# Reading a Nanobody Interface on Small Myristoylated Protein-1

This site poses a mixed problem. Oily and aromatic side chains lie beside a loop crowded with lysine and glutamate, and a neighbouring strand offers its backbone for pairing. A binder has to cover the greasy parts, answer the charges and keep its own backbone in register, all at once.

The target is small myristoylated protein-1 from Trypanosoma, and the binder is a nanobody. Both are numbered sequentially along the chains shown, so the nanobody numbers follow no antibody scheme.

Target sequence: MGCGYSVYSEKDDVIFKHTKAPAPGIRKVVKMFKKENGLLFRLELQGGEWAFYNDTDEYEFHVRYVFNGDSDIDALDDATLSEMDDGTVVVELIVYPRETAMFVKGDITGAQGRVEAQPVSERYKREKIKRKVLAKGG

Starting nanobody: EVKLVESGGGLVQPGGSLRLSCAASGSTFVFVDMGWYRQTPGKQRDLVADINLLGSTNYGDSVKGRFTISRDNTKNTVYLQMNSLKPEDTAVYYCYGALNDDNEYWGQGTQVTVSS

Backbone model:
């Protein structure tokens, strides 16, 4: 059990390397790579939202979920939603280092997810540094 | 199409060394796990070594201290340095790579034979 906040999980081995709390109101945390302690986490939040937290400095994660046609969901923020011919819904998102990205909200009745990793580009690293310098100037 | 291609197998005397390489092609994504399994006829494939994208490694008990796994993510390649080889290391060595929990890939295998 973590001090200062509570994260409900079927496995009590979740440890975030770079934050104590990647989002407020976490009800459940799921490791997206079951054989690893880290990398990418799916967060189930109190309001019926799912989010992803990227606990790495070097990798972006490409997330793709297929939801049953019975699900009543909306894609959030930068996530993109497509409806397939059979009524199933696909939602996709790229999750960048050290960030929590909102994914979906609604009544989720069945879902199958896939994630893949890719190193962030040198351009991404330079743009991140540039944004950090500008924010300090403010 | 994702492909894993092994190289570096062969015949070597006991106490000798070999270096296996496995290059992945057909994906812009990196493998979160890469590694090596080996198999002798009539037996299941056994883990030899694996390495994740953060550099964390696991080794089979029989190869600890003798084998070293490493990876080069810029070439999407995994290596196995095999030292102090023994006749019981004789097997077909298979490269393994996982993009995620559900997308796992295997090479065709390379024969390693350790014999006098």

Structures and rankings alike are computed; no measurement has confirmed whether any swap truly helps or hurts binding.

## The starting contacts

In the starting model, the binder's CDR1 lies along the target strand holding Glu116, Ala117 and Gln118. Its CDR2 reaches target residues Glu36, Leu39 and Tyr59, and its CDR3 meets Lys34, Lys35 and Val115. This design is the first template. Each step is compared with the current template, which changes only when a step ranks better.

## CDR1 along the strand, CDR3 by the lysines

Q: In CDR1, the template receives Thr28Asn/Val30Leu. How does the pair rank?

A: It ranks about the same, so the template stays. Thr28 only grazes target Gln118, and Asn28 does likewise. Val30 packs against target Tyr59, Ala117 and Pro119 and pairs backbone to backbone with Ala117. Leu30 keeps the pairing and loses only the packing on Ala117. Probably one oily side chain simply stands in for another.

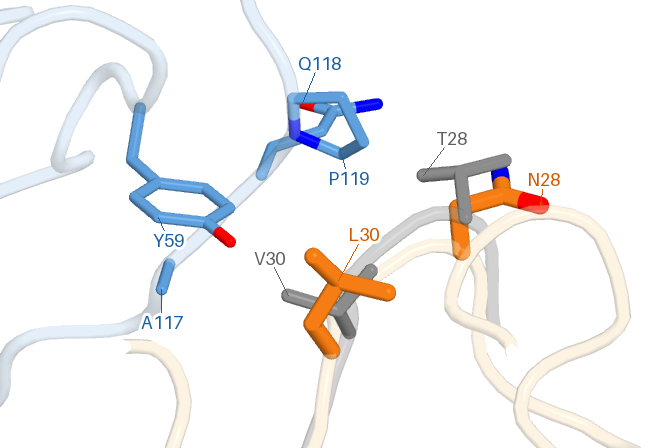
Val30Leu and Thr28Asn near target Tyr59, Ala117, Gln118 and Pro119, with the old side chains gray, the new ones orange and the target's residues blue. In every panel, a dashed line is a polar contact in that particular model; some don't hold up in repeat predictions, and the text doesn't count them.

Q: Now Val30Phe in CDR1 joins Asp101Glu in CDR3. What happens?

A: The pair ranks far worse, and the template is kept. Val30 has the strand contacts just described, while Asp101 packs on target Lys34 and hydrogen-bonds to its backbone. With both swaps the model finds no placement it can trust, so no new contacts can be read. Phe30 may be too bulky beside the strand, but the two effects cannot be separated.

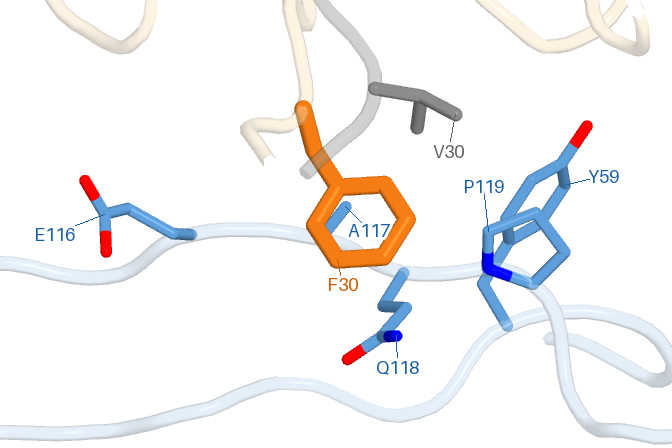
Val30Phe laid onto the earlier design's pose, with target Tyr59, Glu116, Ala117, Gln118 and Pro119.

Q: Leu53Phe in CDR2 is combined with Asp101Tyr in CDR3. Better or worse?

A: Far worse; the template does not change. Leu53 packs on target Tyr59 and hydrogen-bonds to it through its own backbone, and Asp101 holds Lys34 as before. The variant's pose is unreliable. One plausible cost is that Tyr101 gives up the negative charge that suits Lys34, though Phe53 could be equally to blame.

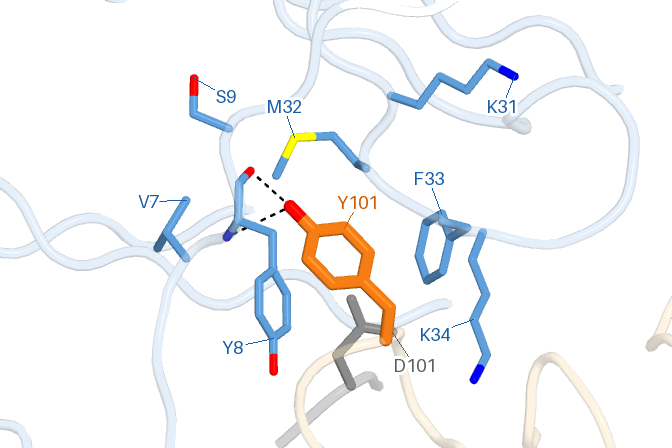
Asp101Tyr with the target residues around it, including Tyr8, Lys31, Phe33 and Lys34.

Q: What does Val30Pro in CDR1, together with Asn100Asp in CDR3, do to the ranking?

A: This pair also ranks far worse, leaving the template as it was. Val30 pairs with the backbone of target Ala117, and the Asn100 side chain hydrogen-bonds to the backbone of Val115. Neither contact can be confirmed in the variant, whose placement is uncertain. Proline lacks the backbone N–H of other residues and stiffens the chain, so it is a likely poor fit for a backbone-paired position.

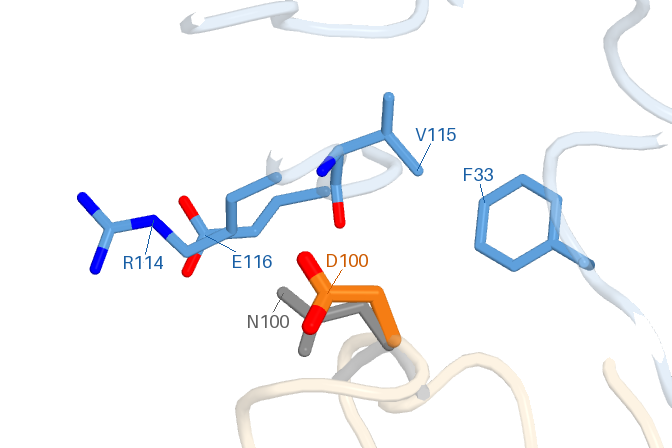
Asn100Asp laid onto the earlier design's pose, with target Phe33, Arg114, Val115 and Glu116.

Q: Val32Met in CDR1 and Asn52Lys in CDR2 are made together. How do they fare?

A: They rank far worse, and the template stands. Val32 packs on target Phe33, while Asn52 packs on and hydrogen-bonds to Glu36. No dependable pose emerges with Met32 and Lys52. Charge alone does not explain this, since a lysine could in principle attract Glu36, so the cause stays open.

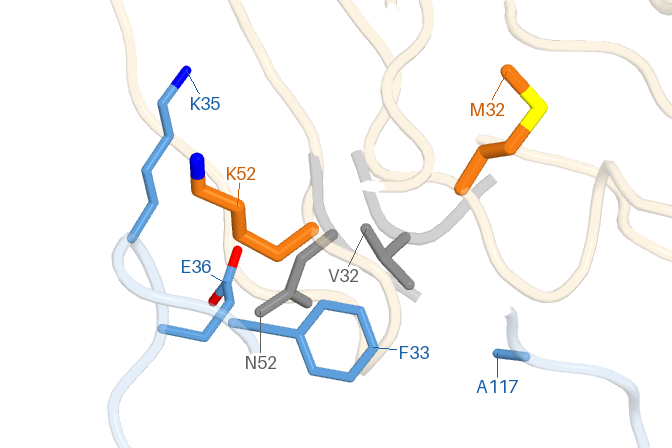
Asn52Lys and Val32Met laid onto the earlier design's pose, with target Phe33, Lys35, Glu36 and Ala117.

## Around Glu36 and Arg114

Q: The swaps are Asp33Trp in CDR1 and Asn103His in CDR3. What is the outcome?

A: The design ranks better and becomes the new template. Asp33 sits near target Glu36, negative beside negative; Trp33 instead packs on Glu36 and hydrogen-bonds to it. Asn103 has only slight contact with Arg114 and Glu116, whereas His103 packs on Arg114. Relief of the like-charge clash may contribute, but the gain belongs to the pair.

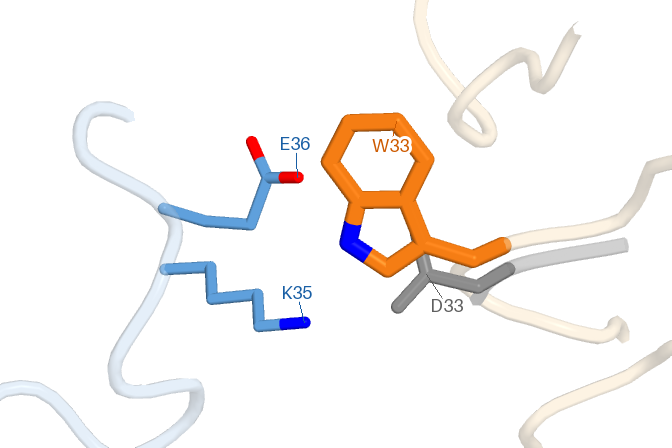
Asp33Trp with target Lys35 and Glu36.

Q: On this template, Val30Ile in CDR1 is joined by Asn52Tyr in CDR2. Where does it rank?

A: Better again, so both swaps are carried forward. Ile30 keeps the backbone pairing with target Ala117 and adds packing on it. Tyr52 gives up Asn52's hydrogen bond to Glu36 but packs across both Lys35 and Glu36. Nearby, the backbone of Leu53 shifts its hydrogen bond from Tyr59 to Glu36, Leu54 gains a backbone bond and packing there, and Trp33 loses its packing on Glu36. Tyr52's broader surface plausibly helps.

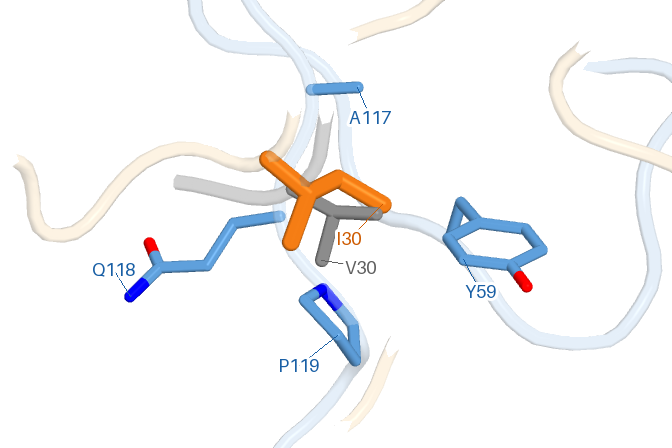
Val30Ile with target Tyr59, Ala117, Gln118 and Pro119.

## Leu54 and the CDR2 tip

Q: Three swaps come at once: Thr28Ser/Phe29Lys in CDR1 and Leu54Tyr in CDR2. Does the ranking move?

A: It ranks worse, despite several new contacts, and the template remains. Ser28 hydrogen-bonds to target Gln118, Lys29 forms a salt bridge with Glu116, and Tyr54 keeps Leu54's contacts while adding Thr56 and a hydrogen bond to Glu58. What disappears is Phe29's packing on His62 and Ala117. Losing that aromatic cover may outweigh the polar gains.

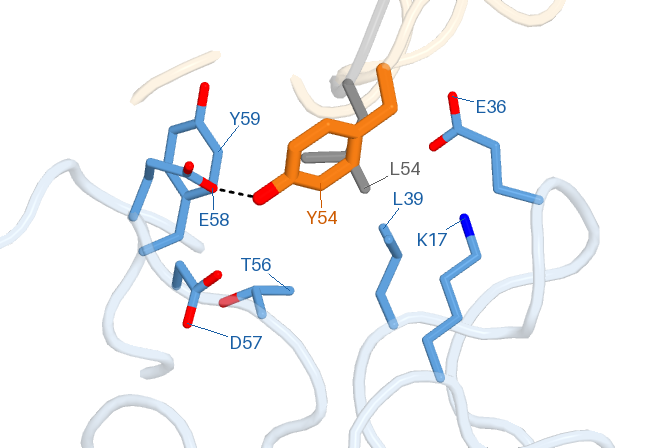
Leu54Tyr with target residues including Glu36, Leu39, Glu58 and Tyr59.

Q: Within CDR2, Leu54Arg is paired with Ser56Tyr. What follows?

A: The pair ranks worse, and the template is retained. Arg54 gains a salt bridge with target Glu36 and a hydrogen bond to the backbone of Asn37, but comes close to like-charged Lys17 and loses Leu54's packing on Tyr59. Ser56 had bonded to Glu36 through both backbone and side chain; Tyr56 holds nothing steadily. The new salt bridge apparently does not repay these losses.

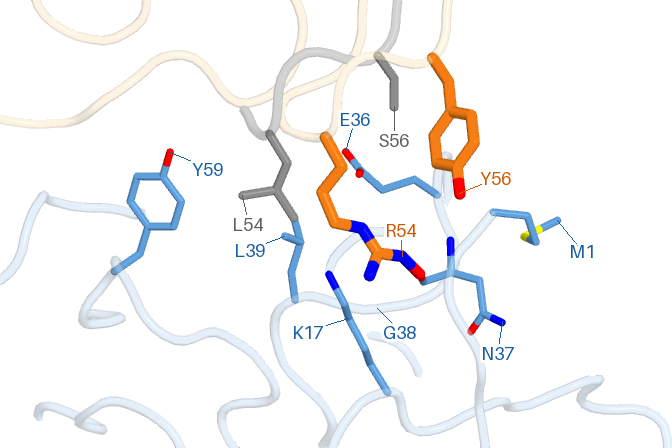
Leu54Arg and Ser56Tyr with target residues including Lys17, Glu36, Asn37, Leu39 and Tyr59.

Q: Ile30Met in CDR1 meets Tyr52Trp/Leu54Tyr in CDR2. How does the trio rank?

A: Far worse, with no change to the template. The three original residues pack on target Ala117, on Lys35 and Glu36, and on Leu39 and Tyr59, respectively. The variant has no pose worth interpreting. Extra bulk at Trp52 is one possible cause among three.

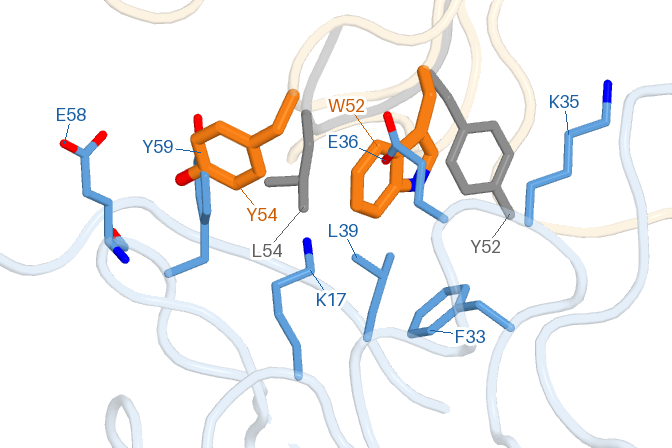
Leu54Tyr and Tyr52Trp laid onto the earlier design's pose, with target residues including Lys35, Glu36, Leu39 and Tyr59.

## Leu53 and its neighbours

Q: Leu53Ile in CDR2 is tried with Asp101Glu in CDR3. What is the result?

A: It ranks worse, so the template stays put. Ile53 still packs on target Leu39 and Tyr59 but loses the backbone hydrogen bond to Glu36. Asp101, which packs on Tyr5 in this template, gives way to a Glu101 that forms a salt bridge with Lys34. Elsewhere Phe29 loses His62 and Ile30 loses Ala117. Ile's different branching may disturb the CDR2 backbone, and the added salt bridge does not make up for it.

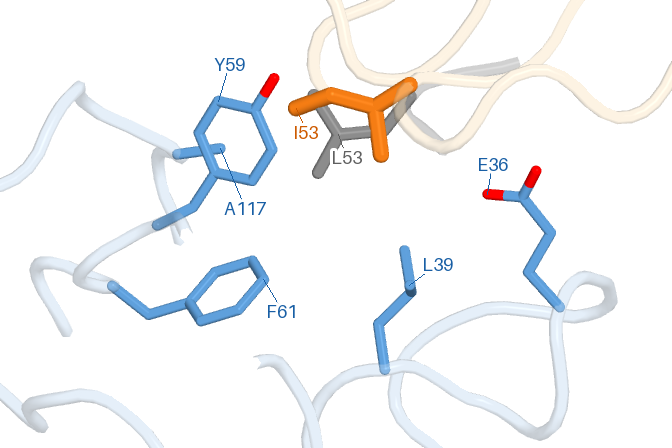
Leu53Ile with target Glu36, Leu39, Tyr59, Phe61 and Ala117.

Q: Leu53Trp in CDR2 is combined with Asp101Thr/Glu104Ser in CDR3. Better or worse?

A: Far worse, and nothing is carried forward. Leu53 offers its packing and its backbone bond to target Glu36, Asp101 packs on Tyr5, and Glu104 has little more than a passing touch on Met1. The changed complex cannot be placed reliably. Trp53 may be too large for Leu53's spot, yet this step alone cannot show it.

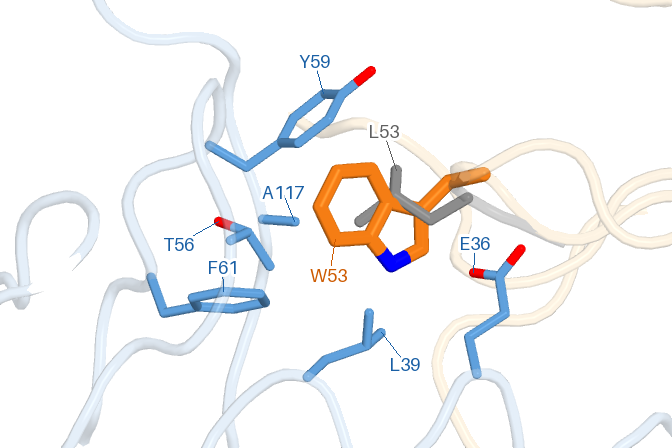
Leu53Trp laid onto the earlier design's pose, with target residues including Glu36, Leu39, Tyr59 and Ala117.

Q: Leu53Trp returns, this time with Thr28Asn in CDR1. What now?

A: The pair ranks far worse, and the template holds. Again no trustworthy pose appears, so the fate of Leu53's contacts with target Glu36, Leu39 and Tyr59 is unknown. Thr28Asn made little difference beside Val30Leu on the first template, which points suspicion at the bulk of Trp53, though the templates differ.

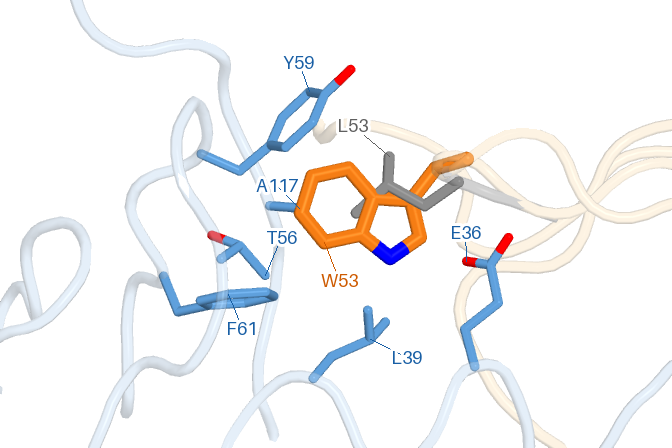
Leu53Trp, here from the pairing with Thr28Asn, laid onto the earlier design's pose near target Glu36, Leu39, Tyr59 and Ala117.

Q: Thr28Ser in CDR1 accompanies Tyr52Phe/Leu54Phe in CDR2. How does the design fare?

A: It ranks far worse; the template is untouched. Tyr52 packs on target Lys35 and Glu36, and Leu54 on Glu36, Leu39 and Tyr59. The variant's placement is too uncertain to compare. The known contacts do not explain the drop, because Phe52 could in principle pack much as Tyr52 does.

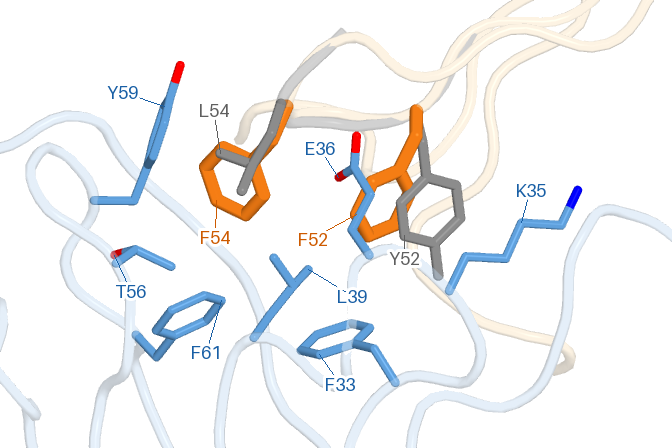
Leu54Phe and Tyr52Phe laid onto the earlier design's pose, with target residues including Lys35, Glu36, Leu39 and Tyr59.

## CDR1 and CDR3 revisited

Q: Ile30Leu/Trp33Asp in CDR1 are made with Glu104Lys in CDR3. What happens to the ranking?

A: It ranks better, and all three swaps enter the template. Leu30 keeps the backbone pairing with target Ala117 and the packing on Tyr59 and Pro119, but not the packing on Ala117. Trp33 had packed on Gly4, while Asp33 has no lasting contact; nor does Lys104, where Glu104 merely grazed Met1. Contacts are lost overall, so they do not explain the gain.

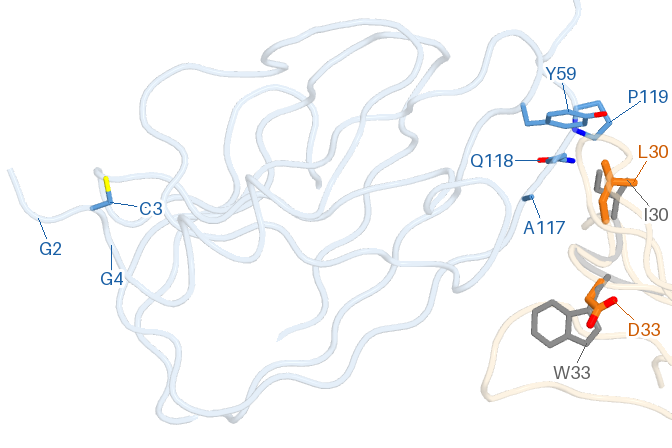
Ile30Leu and Trp33Asp with target residues including Gly4, Tyr59, Ala117 and Pro119.

Q: Thr28Asp in CDR1 comes with Leu53Asn/Leu54Tyr in CDR2. Where does this land?

A: Far worse, and the template is unchanged. Leu53 and Leu54 both pack on target Leu39 and Tyr59 and bond to Glu36 through their backbones. No firm pose survives the swaps. Polar Asn53 is probably a poor replacement for an oily side chain here, but it does not act alone.

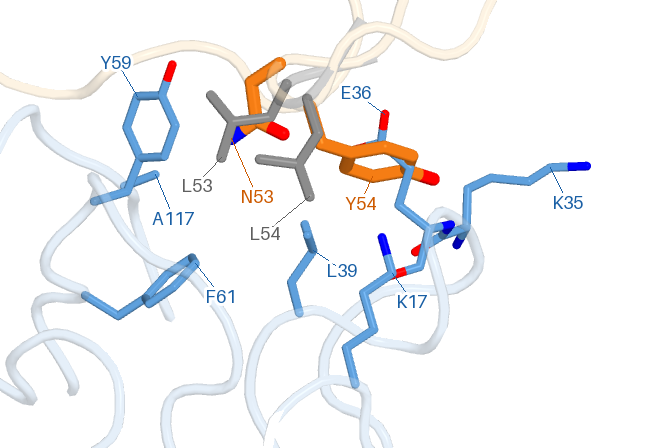
Leu53Asn and Leu54Tyr laid onto the earlier design's pose, with target residues including Glu36, Leu39, Tyr59 and Ala117.

Q: Asn58Lys in CDR2 is paired with His103Ser in CDR3. Does it shift the ranking?

A: Hardly: it ranks about the same, and the template keeps Asn58 and His103. Neither Asn58 nor Lys58 holds the target steadily. His103 packs on and hydrogen-bonds to target Arg114, while the smaller Ser103 scarcely reaches it. The Arg114 contact therefore seems to add little here, unless Lys58 masks a loss.

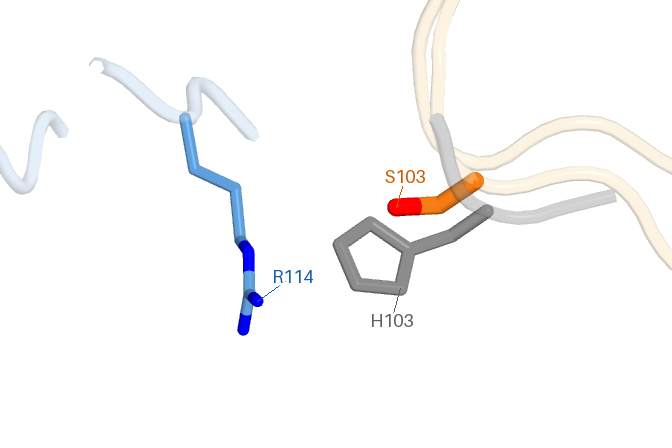
His103Ser with target Arg114.

## The assembled interface

The best design is the template formed by Ile30Leu/Trp33Asp/Glu104Lys. Against the start it carries Val30Leu, Asn52Tyr, Asn103His and Glu104Lys, and it is predicted to rank far better.

Final nanobody: EVKLVESGGGLVQPGGSLRLSCAASGSTFLFVDMGWYRQTPGKQRDLVADIYLLGSTNYGDSVKGRFTISRDNTKNTVYLQMNSLKPEDTAVYYCYGALNDDHKYWGQGTQVTVSS

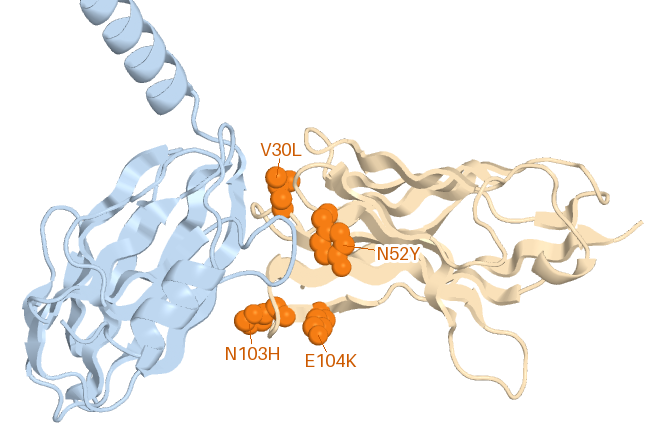
The whole final complex, with the target pale blue, the binder pale orange and the side chains that differ from the start shown as orange spheres.

## What this target wants from a binder

The predictions favor an oily CDR2 tip. Leu53 and Leu54 cover target Leu39 and Tyr59 while their backbones bond to Glu36, and no replacement tried at either position ranks better. Aromatic, polar or charged substitutes there are best avoided, although each was tested in company.

At position 30, a medium-sized aliphatic residue that pairs with Ala117 is favored: Val, Ile and Leu all appear in templates, while the steps with Phe, Pro or Met rank far worse. Phe29 supplies aromatic cover over His62, Glu116 and Ala117. Tyr52 suits the Lys35 and Glu36 pair, and Ser56 also holds Glu36; the steps altering them rank worse or far worse.

In CDR3, Asn100 reaches the backbone of Val115 and Asp101 packs on Lys34, and keeping both is the cautious choice. His103 touches Arg114 but looks replaceable. Position 33 is unresolved, since Trp and Asp each arrived in a step that ranked better. Above all, a new salt bridge or hydrogen bond is not expected to pay if it costs oily packing or the CDR2 backbone bonds.